Mutating a nanobody against a Marinoscillum transferase

The target is RSAM/selenodomain-associated transferase 2 from Marinoscillum: MSYPLESIKFRFQITAAIVLNISIIIPTLNEVANIRRLCAFLCNHQANDHFEIIVVDGGSTDGTIDSISDLRKVTILNSHIASRAVQMNLGAANASFDVLYFVHADVILPYTFYADLQQALVDYQVGSYRYRFDSTKWLLRINGYFTRFSMLWCRGGDQTLFIQRSLFDQLGGFDEYFSVMEDFDLIRRAKKLTHFYIIPKEVIVSARKYEHNHYLRVQWANMQAFRMYRNGVKPEVIRHFYKESLKLATY

The starting binder is a nanobody: QVQLQESGGGLVQAGESLRLSCAASGGTSSIRRMGWFRQAPGKEREFVASINWHIGTTYAMDFVKGRFTISRDNSKNTLYLQMNSLKPEDTAVYYCAAAEHGGYRLYPHLVDYWGQGTQVTVSS

Folding the sequences together gives this model.
């Protein structure tokens, strides 16, 4: 497809003149090993003048907050409740900008994330990256492959979530009833209103569950949790199931 | 069906306090967030404050922060709004609202149940 030269210049000028300001919201609980890497990456990013960094702590006791207390650009909030939904909503309520970007503490973002979001938000109001694990195990590559599809059962909570504030507000934010699966609930509601976009790039996510649990046990637990969610099981029951089924370092 | 009944409105002088109550009855097990809206004459209904019914997280608009306190008593299925340091601009009909959605605040389109309203008038 070809464009007239004047049309191309006009589109480029309009895109370059539109400044995208992003509120990056990072719920955290006992992430001392990861939170500083993410926050330092963001503070040193060339686009850091175009985003704010809001870390929402759920009551960490492992030095998580101390590890980032020297980073002046980072706003730190305390939710009093260790719930991703509550923490992300608190972050959103204190956010200054019209685009919200929810990022878990253990995610590694591509350096191009600002440009990727800027491009995605031209046509889409909500979406995520694909993910791959920080492991070379071939079975985990299968899990990562399916994150390219937009179907709800292909979602992992660690894929990050970008959303226009107007859409987030229209949906009422995360439903705090969900002590787990809060992202699934929001995405389900968003998909009823608009297309959920998958950026054709990957974030790197932690394989911690698979380091301390057998692969098939984790796959079984995830499948059962999704089935429980579909059947309307209370989120606290699902969270308890996870806690009993797997060795988890946080939540 | 959930029914909401407000009480506690009235006429007060600027600087005084009022406490609004909202009794919830019916099938209240589905309620996840309750809150207060207000509507001054000729204006749109505006959100004031909300509380998550089960875990107690609250959110209030800046214009009432520090003056109004939202609370609940789950044993009585009753929502409260303690309004201190009242100003003439707080004059409005106050509506109790309940939603089956537990987000951080309420928007009118997400409210599932409304009360009939109680008048609050603050004279100078």
């Amino acid at each position: 497809m070809s464009y007239p030269l004047e049309s191309i210049k006009f589109r480029f000028q309009i895109t370059a003149a539109i400044v995208l300001n992003i509120s990056i919201i990072i719920p955290t609980l006992n992430e001392v090993a990861n939170i500083r890497r993410l926050c330092a990456f963001l503070c040193n990013h060339q686009a850091n003048d175009h985003f704010e960094i809001i870390v929402v702590d759920g009551g960490s006791t492992d030095g998580t907050i101390d590890s980032i207390s020297d980073l002046r650009k980072v706003t730190i909030l305390n939710s009093h409740i260790a719930s991703r939904a509550v923490q992300m909503n608190l972050g959103a309520a204190n956010a200054s900008f019209d685009v919200l970007y929810f990022v878990h503490a253990d995610v590694i973002l591509p350096y191009t994330f600002y440009a990727d979001l800027q491009q995605a938000l031209v046509d889409y109001q909500v979406g995520s990256y694909r993910y791959r694990f920080d492991s070379t195990k071939w079975l985990l590559r299968i899990n990562g492959y399916f994150t390219r599809f937009s179907m709800l059962w292909c979602r992992g909570g660690d894929q990050t979530l970008f959303i226009q504030r107007s859409l987030f507000d229209q949906l009422g934010g995360f439903d705090e009833y969900f002590s787990v699966m809060e992202d699934f609930d929001l995405i389900r509601r968003a998909k009823k209103l608009t297309h959920f976009y998958i950026i054709p790039k990957e974030v790197i996510v932690s394989a911690r569950k698979y380091e301390h649990n057998h692969y098939l046990r984790v796959q079984w637990a995830n499948m059962q949790a999704f089935r429980m969610y579909r059947n309307g099981v209370k989120p606290e029951v699902i969270r308890h199931f996870y806690k009993e089924s797997l060795k988890l370092a946080t939540y | 069906q959930v029914q909401l009944q407000e009480s506690g409105g009235g006429l007060v002088q600027a600087g005084e306090s009022l406490r609004l109550s909202c009794a919830a009855s019916g099938g209240t097990s589905s309620i996840r967030r309750m809150g207060w809206f207000r509507q001054a004459p000729g204006k749109e209904r505006e959100f004031v404050a909300s509380i998550n019914w089960h875990i107690g997280t609250t959110y209030a608009m800046d214009f009432v922060k520090g003056r109004f306190t939202i609370s609940r008593d789950n044993s009585k299925n009753t929502l409260y709004l303690q309004m201190n340091s009242l100003k003439p601009e707080d004059t409005a009909v106050y509506y109790c609202a309940a939603a089956e959605h537990g987000g951080y605040r309420l928007y009118p389109h997400l409210v599932d149940y409304w009360g009939q309203g109680t008048q609050v008038t603050v004279s100078s």

The site combines a helical patch of the target, including Val86, Asn89, Ala93, Phe168 and Asp169, with a loop running from Gly172 to Tyr177 that carries the acidic pair Asp175 and Glu176. Numbering is sequential along each chain, with no antibody scheme applied. All structures here, and every rise or fall in binding, come from computation and have not been checked by experiment.

From the nanobody's CDR1, Arg32 and Arg33 form salt bridges with target Asp175 and Glu176, respectively. In CDR2, Ile55, Thr57 and Tyr59 lie against target Ile81, Val86 and Ala93. In CDR3, His101 and Gly102 follow the target loop, Tyr104 sits among target Asn89, Ala93 and Phe168, and Tyr107 and His109 hydrogen-bond to target Asp169 and the backbone of Gln170. This design is the first running best, and each round mutates whichever binder holds that place.

Round 1 makes R32G and Y104R, and the variant scores far below the start. No reliable complex emerges, so only the old contacts can guide us. Glycine cannot replace Arg32's salt bridge or its packing on target Tyr177, and arginine at 104 puts a flexible, charged chain where a ring sat. Either could be responsible.

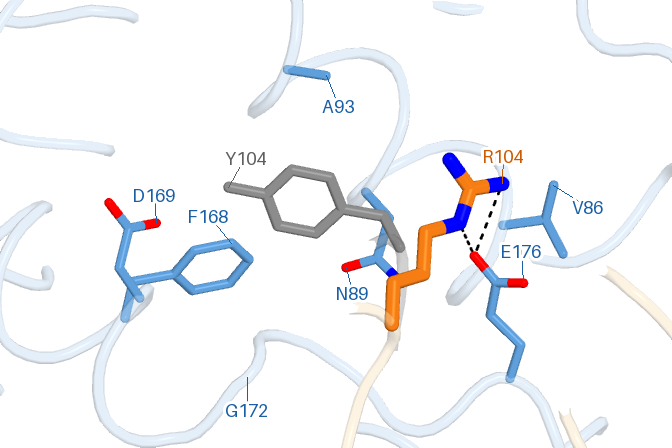
Y104R near target Asn89, Ala93 and Phe168, with the old side chain gray, the new one orange and target residues blue. In every panel, a dashed line is a polar contact in that particular model; a bond that most other predictions lack is treated as absent in the text.

Round 2 combines I55V, Y104I and L110Y, for a large predicted loss. Again the binder cannot be placed with confidence. Valine shortens the side chain that met target Ile81, branched isoleucine replaces the flat ring at 104, and tyrosine adds bulk where Leu110 only grazed the target. Their effects cannot be separated.

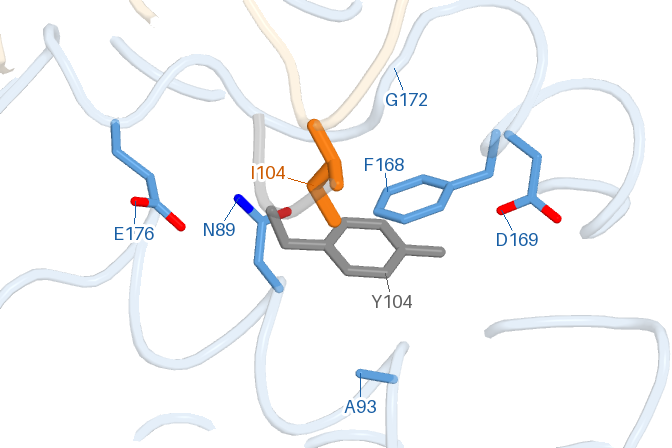
Y104I beside target Asn89, Ala93 and Phe168.

With A99S and Y107F, the round 3 variant is expected to be a stronger binder. Position 99 has no lasting target contact either way. At 107, removing the hydroxyl gives up the hydrogen bond to target Asp169, but the ring still rests on that residue and now meets Gly172 too. Packing may matter more here than the bond, although Ser99 could contribute indirectly. Both mutations are carried forward.

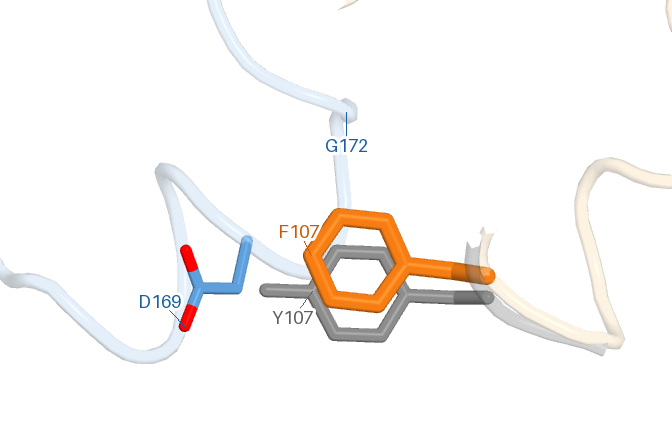
Y107F with target Asp169 and Gly172.

Round 4 tries G103A, Y104G and F107Y, and scores far below the running best. There is no dependable model of this complex. Glycine removes the whole Tyr104 side chain, a residue that in the running best also hydrogen-bonds to target Asp169. That seems a likely cost, but the added methyl at 103 and the restored hydroxyl at 107 may share the blame.

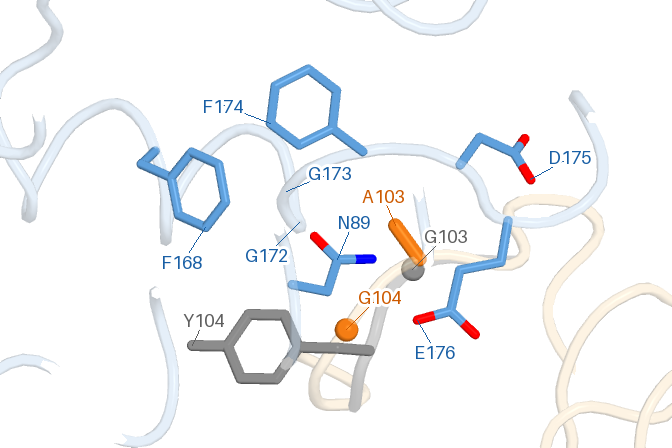
Y104G and G103A near target Asn89, Phe168 and the loop from Gly172 to Glu176.

In round 5, G103I and Y104F bring a large predicted loss. Ile103 reaches target Gly172, Asp175 and Arg189, while Phe104 keeps Asn89 and Ala93 but loses Phe168 and the bond to Asp169. New backbone hydrogen bonds form with the target loop, yet binder His101 lets go of Gly172 and binder Arg32 loses its salt bridge. A side chain at 103 may rearrange its neighbours, so this is no clean test of the tyrosine hydroxyl.

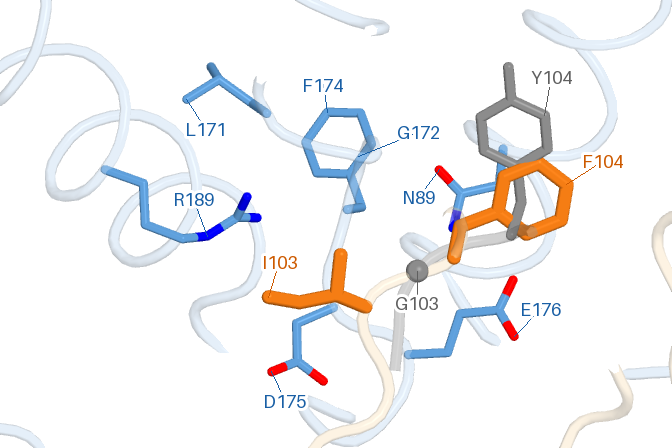
Y104F and G103I with target Asn89, Gly172, Asp175 and Arg189.

Round 6 makes F107K alone and scores about level with the running best, which stays in place. Lysine lies against target Asp169 without forming a salt bridge, and the contact from 107 to Gly172 goes. Binder His101 trades its hydrogen bond to target Gly172 for one to Arg189, while Tyr104 gains a backbone bond to Gly172. These shifts may roughly cancel.

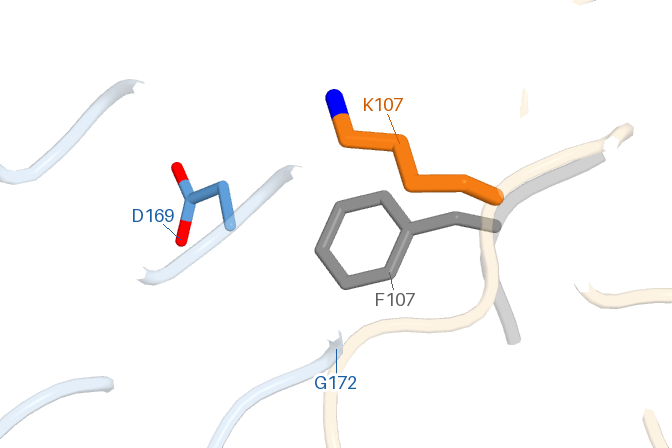
F107K beside target Asp169 and Gly172.

Round 7 pairs Y104P with F107L, and the result is expected to be a much weaker binder. Of tyrosine's target partners, proline retains only Asn89. Leu107 touches target Asp169 and Gln170 rather than Gly172, and binder Gly102 loses its backbone hydrogen bond with target Glu176.

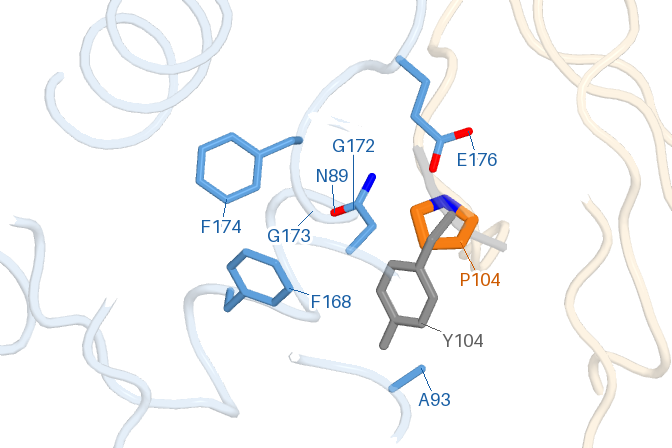
Y104P among target Asn89, Ala93, Phe168 and Glu176.

Round 8 isolates Y104P, which gives a plain predicted loss. Pro104 again reaches only target Asn89, the bond between binder Gly102 and target Glu176 again breaks, and binder Phe107 slips off Gly172. Proline therefore seems both to empty the ring's site and to disturb the surrounding CDR3. The larger drop in round 7 suggests that leucine at 107 adds a cost, at least alongside proline.

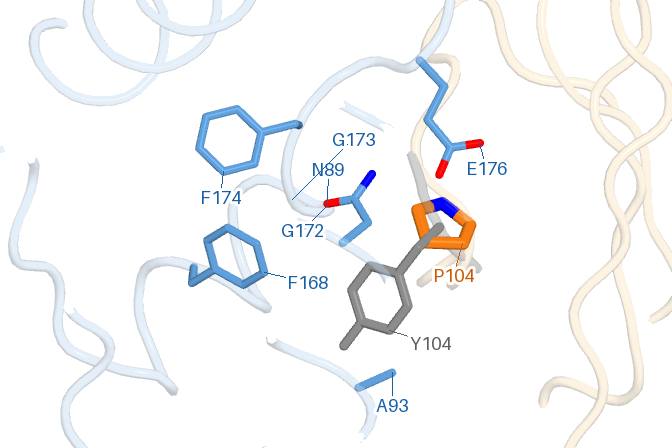
Y104P with target Asn89, Phe168, Gly172 and Glu176.

Round 9 introduces E100K, which scores above the running best and is kept. Both glutamate and lysine only skim target Asp175, so direct contacts do not explain the gain. Longer-range electrostatics plausibly does, since a negative charge near an acidic stretch of the target becomes a positive one.

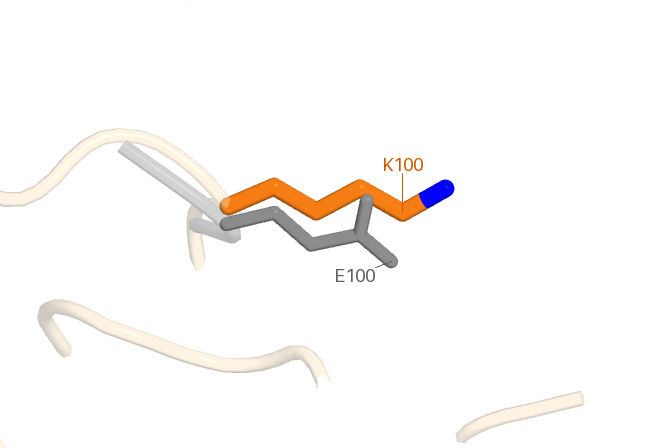
E100K, with no target residue near enough to draw.

T57S and H101F, in round 10, yield a predicted gain. Ser57 keeps threonine's contact with target Val86 and its hydrogen bond to Glu176, though it leaves Ile81. Phe101 gives up histidine's hydrogen bonds to target Leu171, Gly172 and Asp175, and lies across Gly172, Asp175 and Arg189. A phenyl ring may suit the flat surfaces that glycine and arginine offer. Binder Tyr104 also gains a backbone bond to Gly172, while Arg32 loses its salt bridge. Neither mutation can be credited alone, and both join the running best.

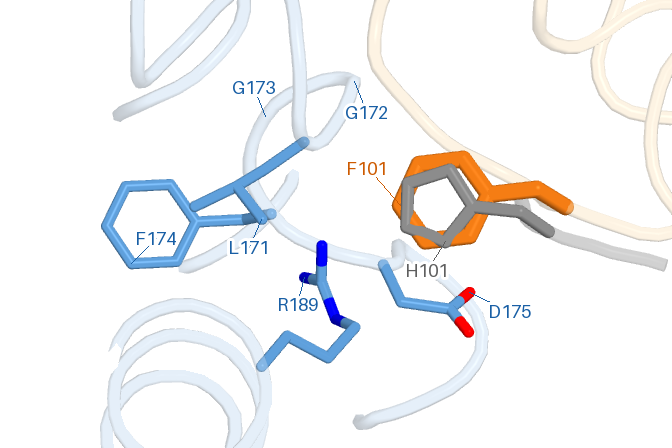
H101F against target Gly172, Asp175 and Arg189.

Round 11 brings F101Y, G103L and Y104K, and the variant is expected to be a far weaker binder. It has no trustworthy bound position. The mutations add a hydroxyl to the ring at 101, put bulk at 103 beside the target loop, and remove a tyrosine that by now contacts target Asn89, Ala92, Ala93, Phe168 and Gly173. Any of them may contribute.

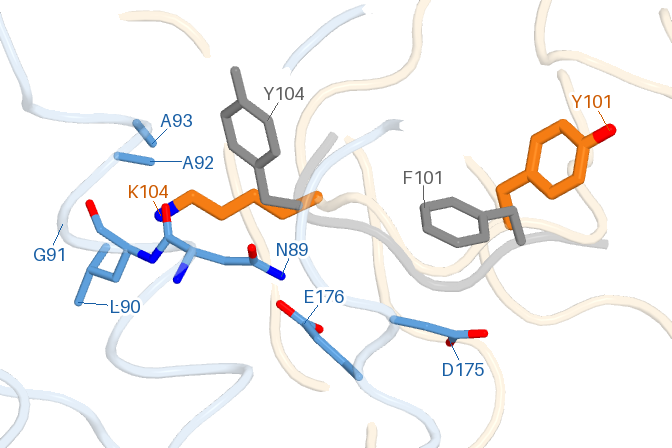
Y104K and F101Y, overlaid on the earlier design's pose, with target Asn89, Ala93, Asp175 and Glu176.

Round 12 tests Y104E by itself, and the predicted loss is large. The new contacts are uncertain, but this time the effect belongs to a single position. Glutamate lacks the ring's broad surface and brings negative charge to a partly nonpolar patch bordered by acidic residues, and both probably count against it.

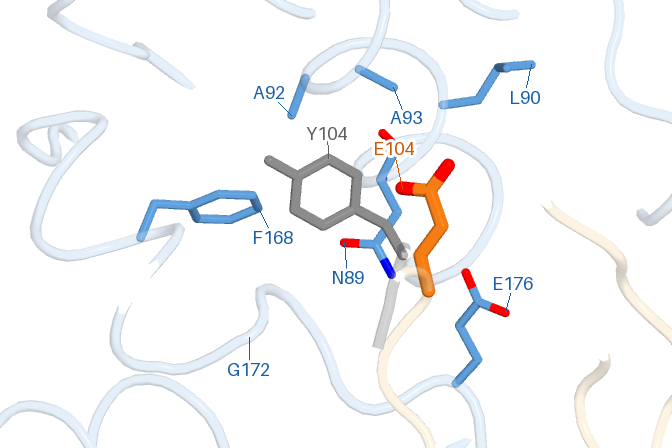
Y104E near target Asn89, Ala92, Ala93 and Phe168.

Round 13 makes S29D, T58I and D112N, and the design scores above the running best, replacing it. The positions lie in CDR1, CDR2 and CDR3, respectively, and none holds a steady contact with the target before or after. The contacts leave this gain unexplained, though an effect on loop conformation is possible.

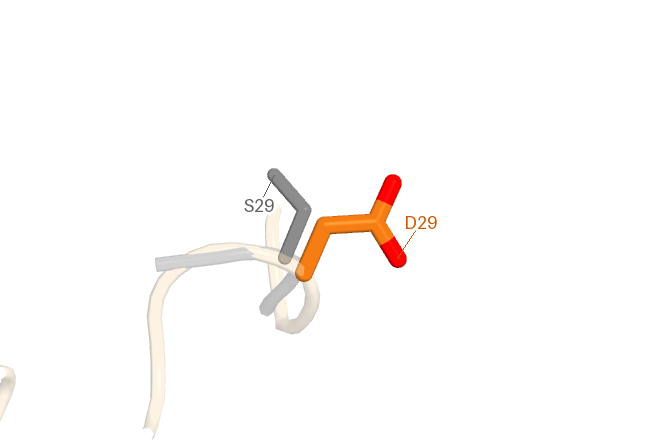
S29D, with no target residue within drawing range.

In round 14, I55V, P108E and N112D leave predicted binding essentially unchanged, and are not retained. Val55 touches target Ile81, whereas Ile55 in the running best rests on Glu176. Positions 108 and 112 stay clear of the target. Reverting 112 without evident cost hints that it was not the main source of the previous gain, although the other mutations could be compensating.

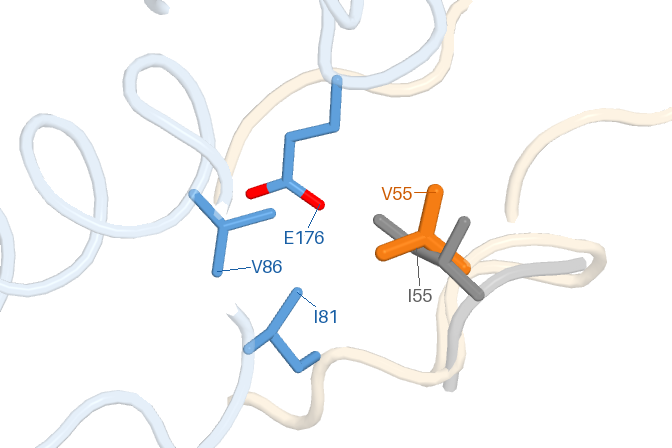
I55V with target Ile81, Val86 and Glu176.

Round 15 combines Y59N, G103R and F107L, and scores far below the running best. Tyr59 had been covering target Asn89, Leu90 and Ala93 and hydrogen-bonding to Glu176; asparagine keeps none of this. Leu107 only brushes the surface that phenylalanine occupied. Arg103 takes over target Gly172, Asp175 and Arg189 as binder Phe101 loses them, placing its positive charge close to that of Arg189. The new hydrogen bonds to the target loop apparently cannot make up for these changes.

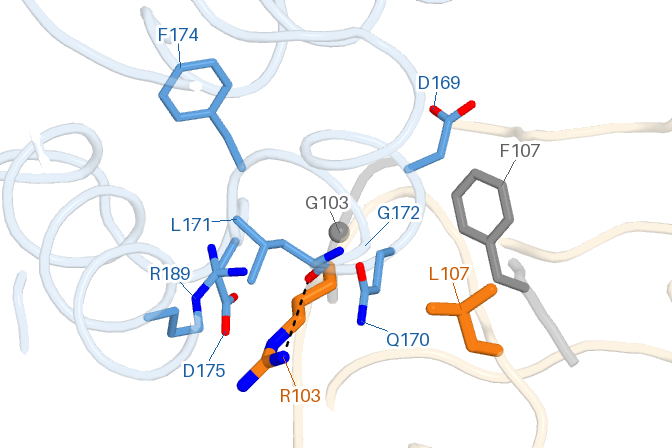
G103R and F107L near target Asp169, Gly172, Asp175 and Arg189.

Round 16 tries S57Y, F101H and G103H, with a large predicted loss. Tyr57 spreads over target Ser79, Ile81 and Val86 but lacks serine's hydrogen bond to Glu176. His103 settles on target Gly172 and Asp175, while His101 scarcely reaches Asp175. As in rounds 5 and 15, a side chain at 103 appears to compete with residue 101 for the same surface.

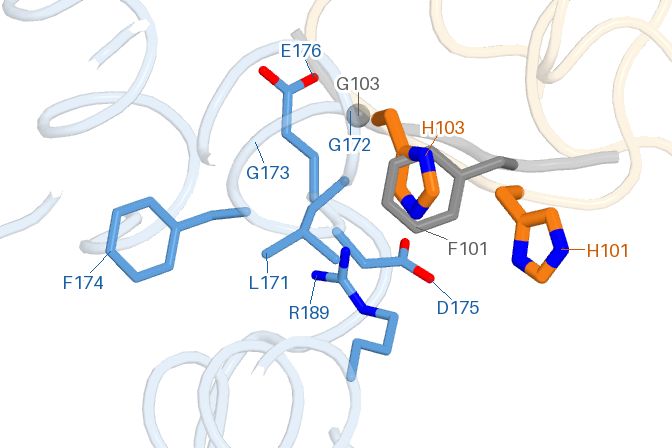
G103H and F101H beside target Gly172, Asp175 and Arg189.

The best design overall is the one from round 13, carrying S29D, T57S, T58I, A99S, E100K, H101F, Y107F and D112N. It is expected to be a much stronger binder than the start, and its interface is predicted with confidence.

Its sequence is: QVQLQESGGGLVQAGESLRLSCAASGGTDSIRRMGWFRQAPGKEREFVASINWHIGSIYAMDFVKGRFTISRDNSKNTLYLQMNSLKPEDTAVYYCAASKFGGYRLFPHLVNYWGQGTQVTVSS

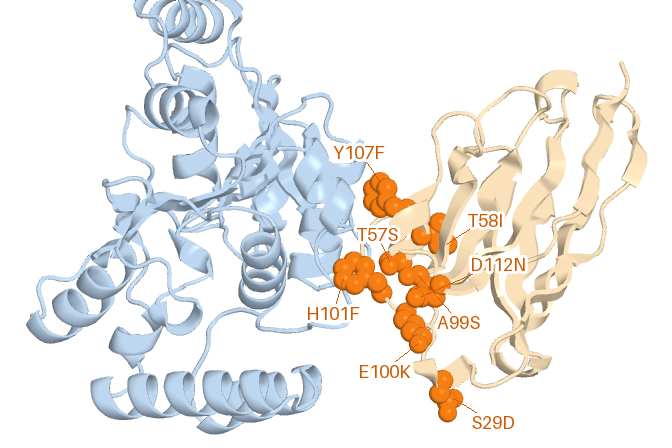
The final complex, with the target pale blue, the binder pale orange and side chains that differ from the start as orange spheres.

For this target, the predictions favor aromatic side chains laid over the helical patch and the adjoining loop. The clearest case is binder Tyr104, against target Asn89, Ala92, Ala93 and Phe168. Every variant that replaces it scores lower, although only proline and glutamate are tested alone. Phe101 over target Gly172, Asp175 and Arg189, Phe107 on Asp169 and Gly172, and Tyr59 on the helix complete the packing. Support for these comes mostly from combined mutations, and 107 also tolerates lysine.

The favored polar contacts centre on target Glu176, which takes a salt bridge from binder Arg33 and hydrogen bonds from Tyr59, a small hydroxyl residue at 57 and the backbone of Gly102. Binder His109 holds target Gln170, and lysine is preferred to glutamate at binder position 100. The predictions argue against proline or an acid at 104 and against adding a side chain at 103: every variant that gives up that glycine, always alongside other mutations, is expected to bind far more weakly.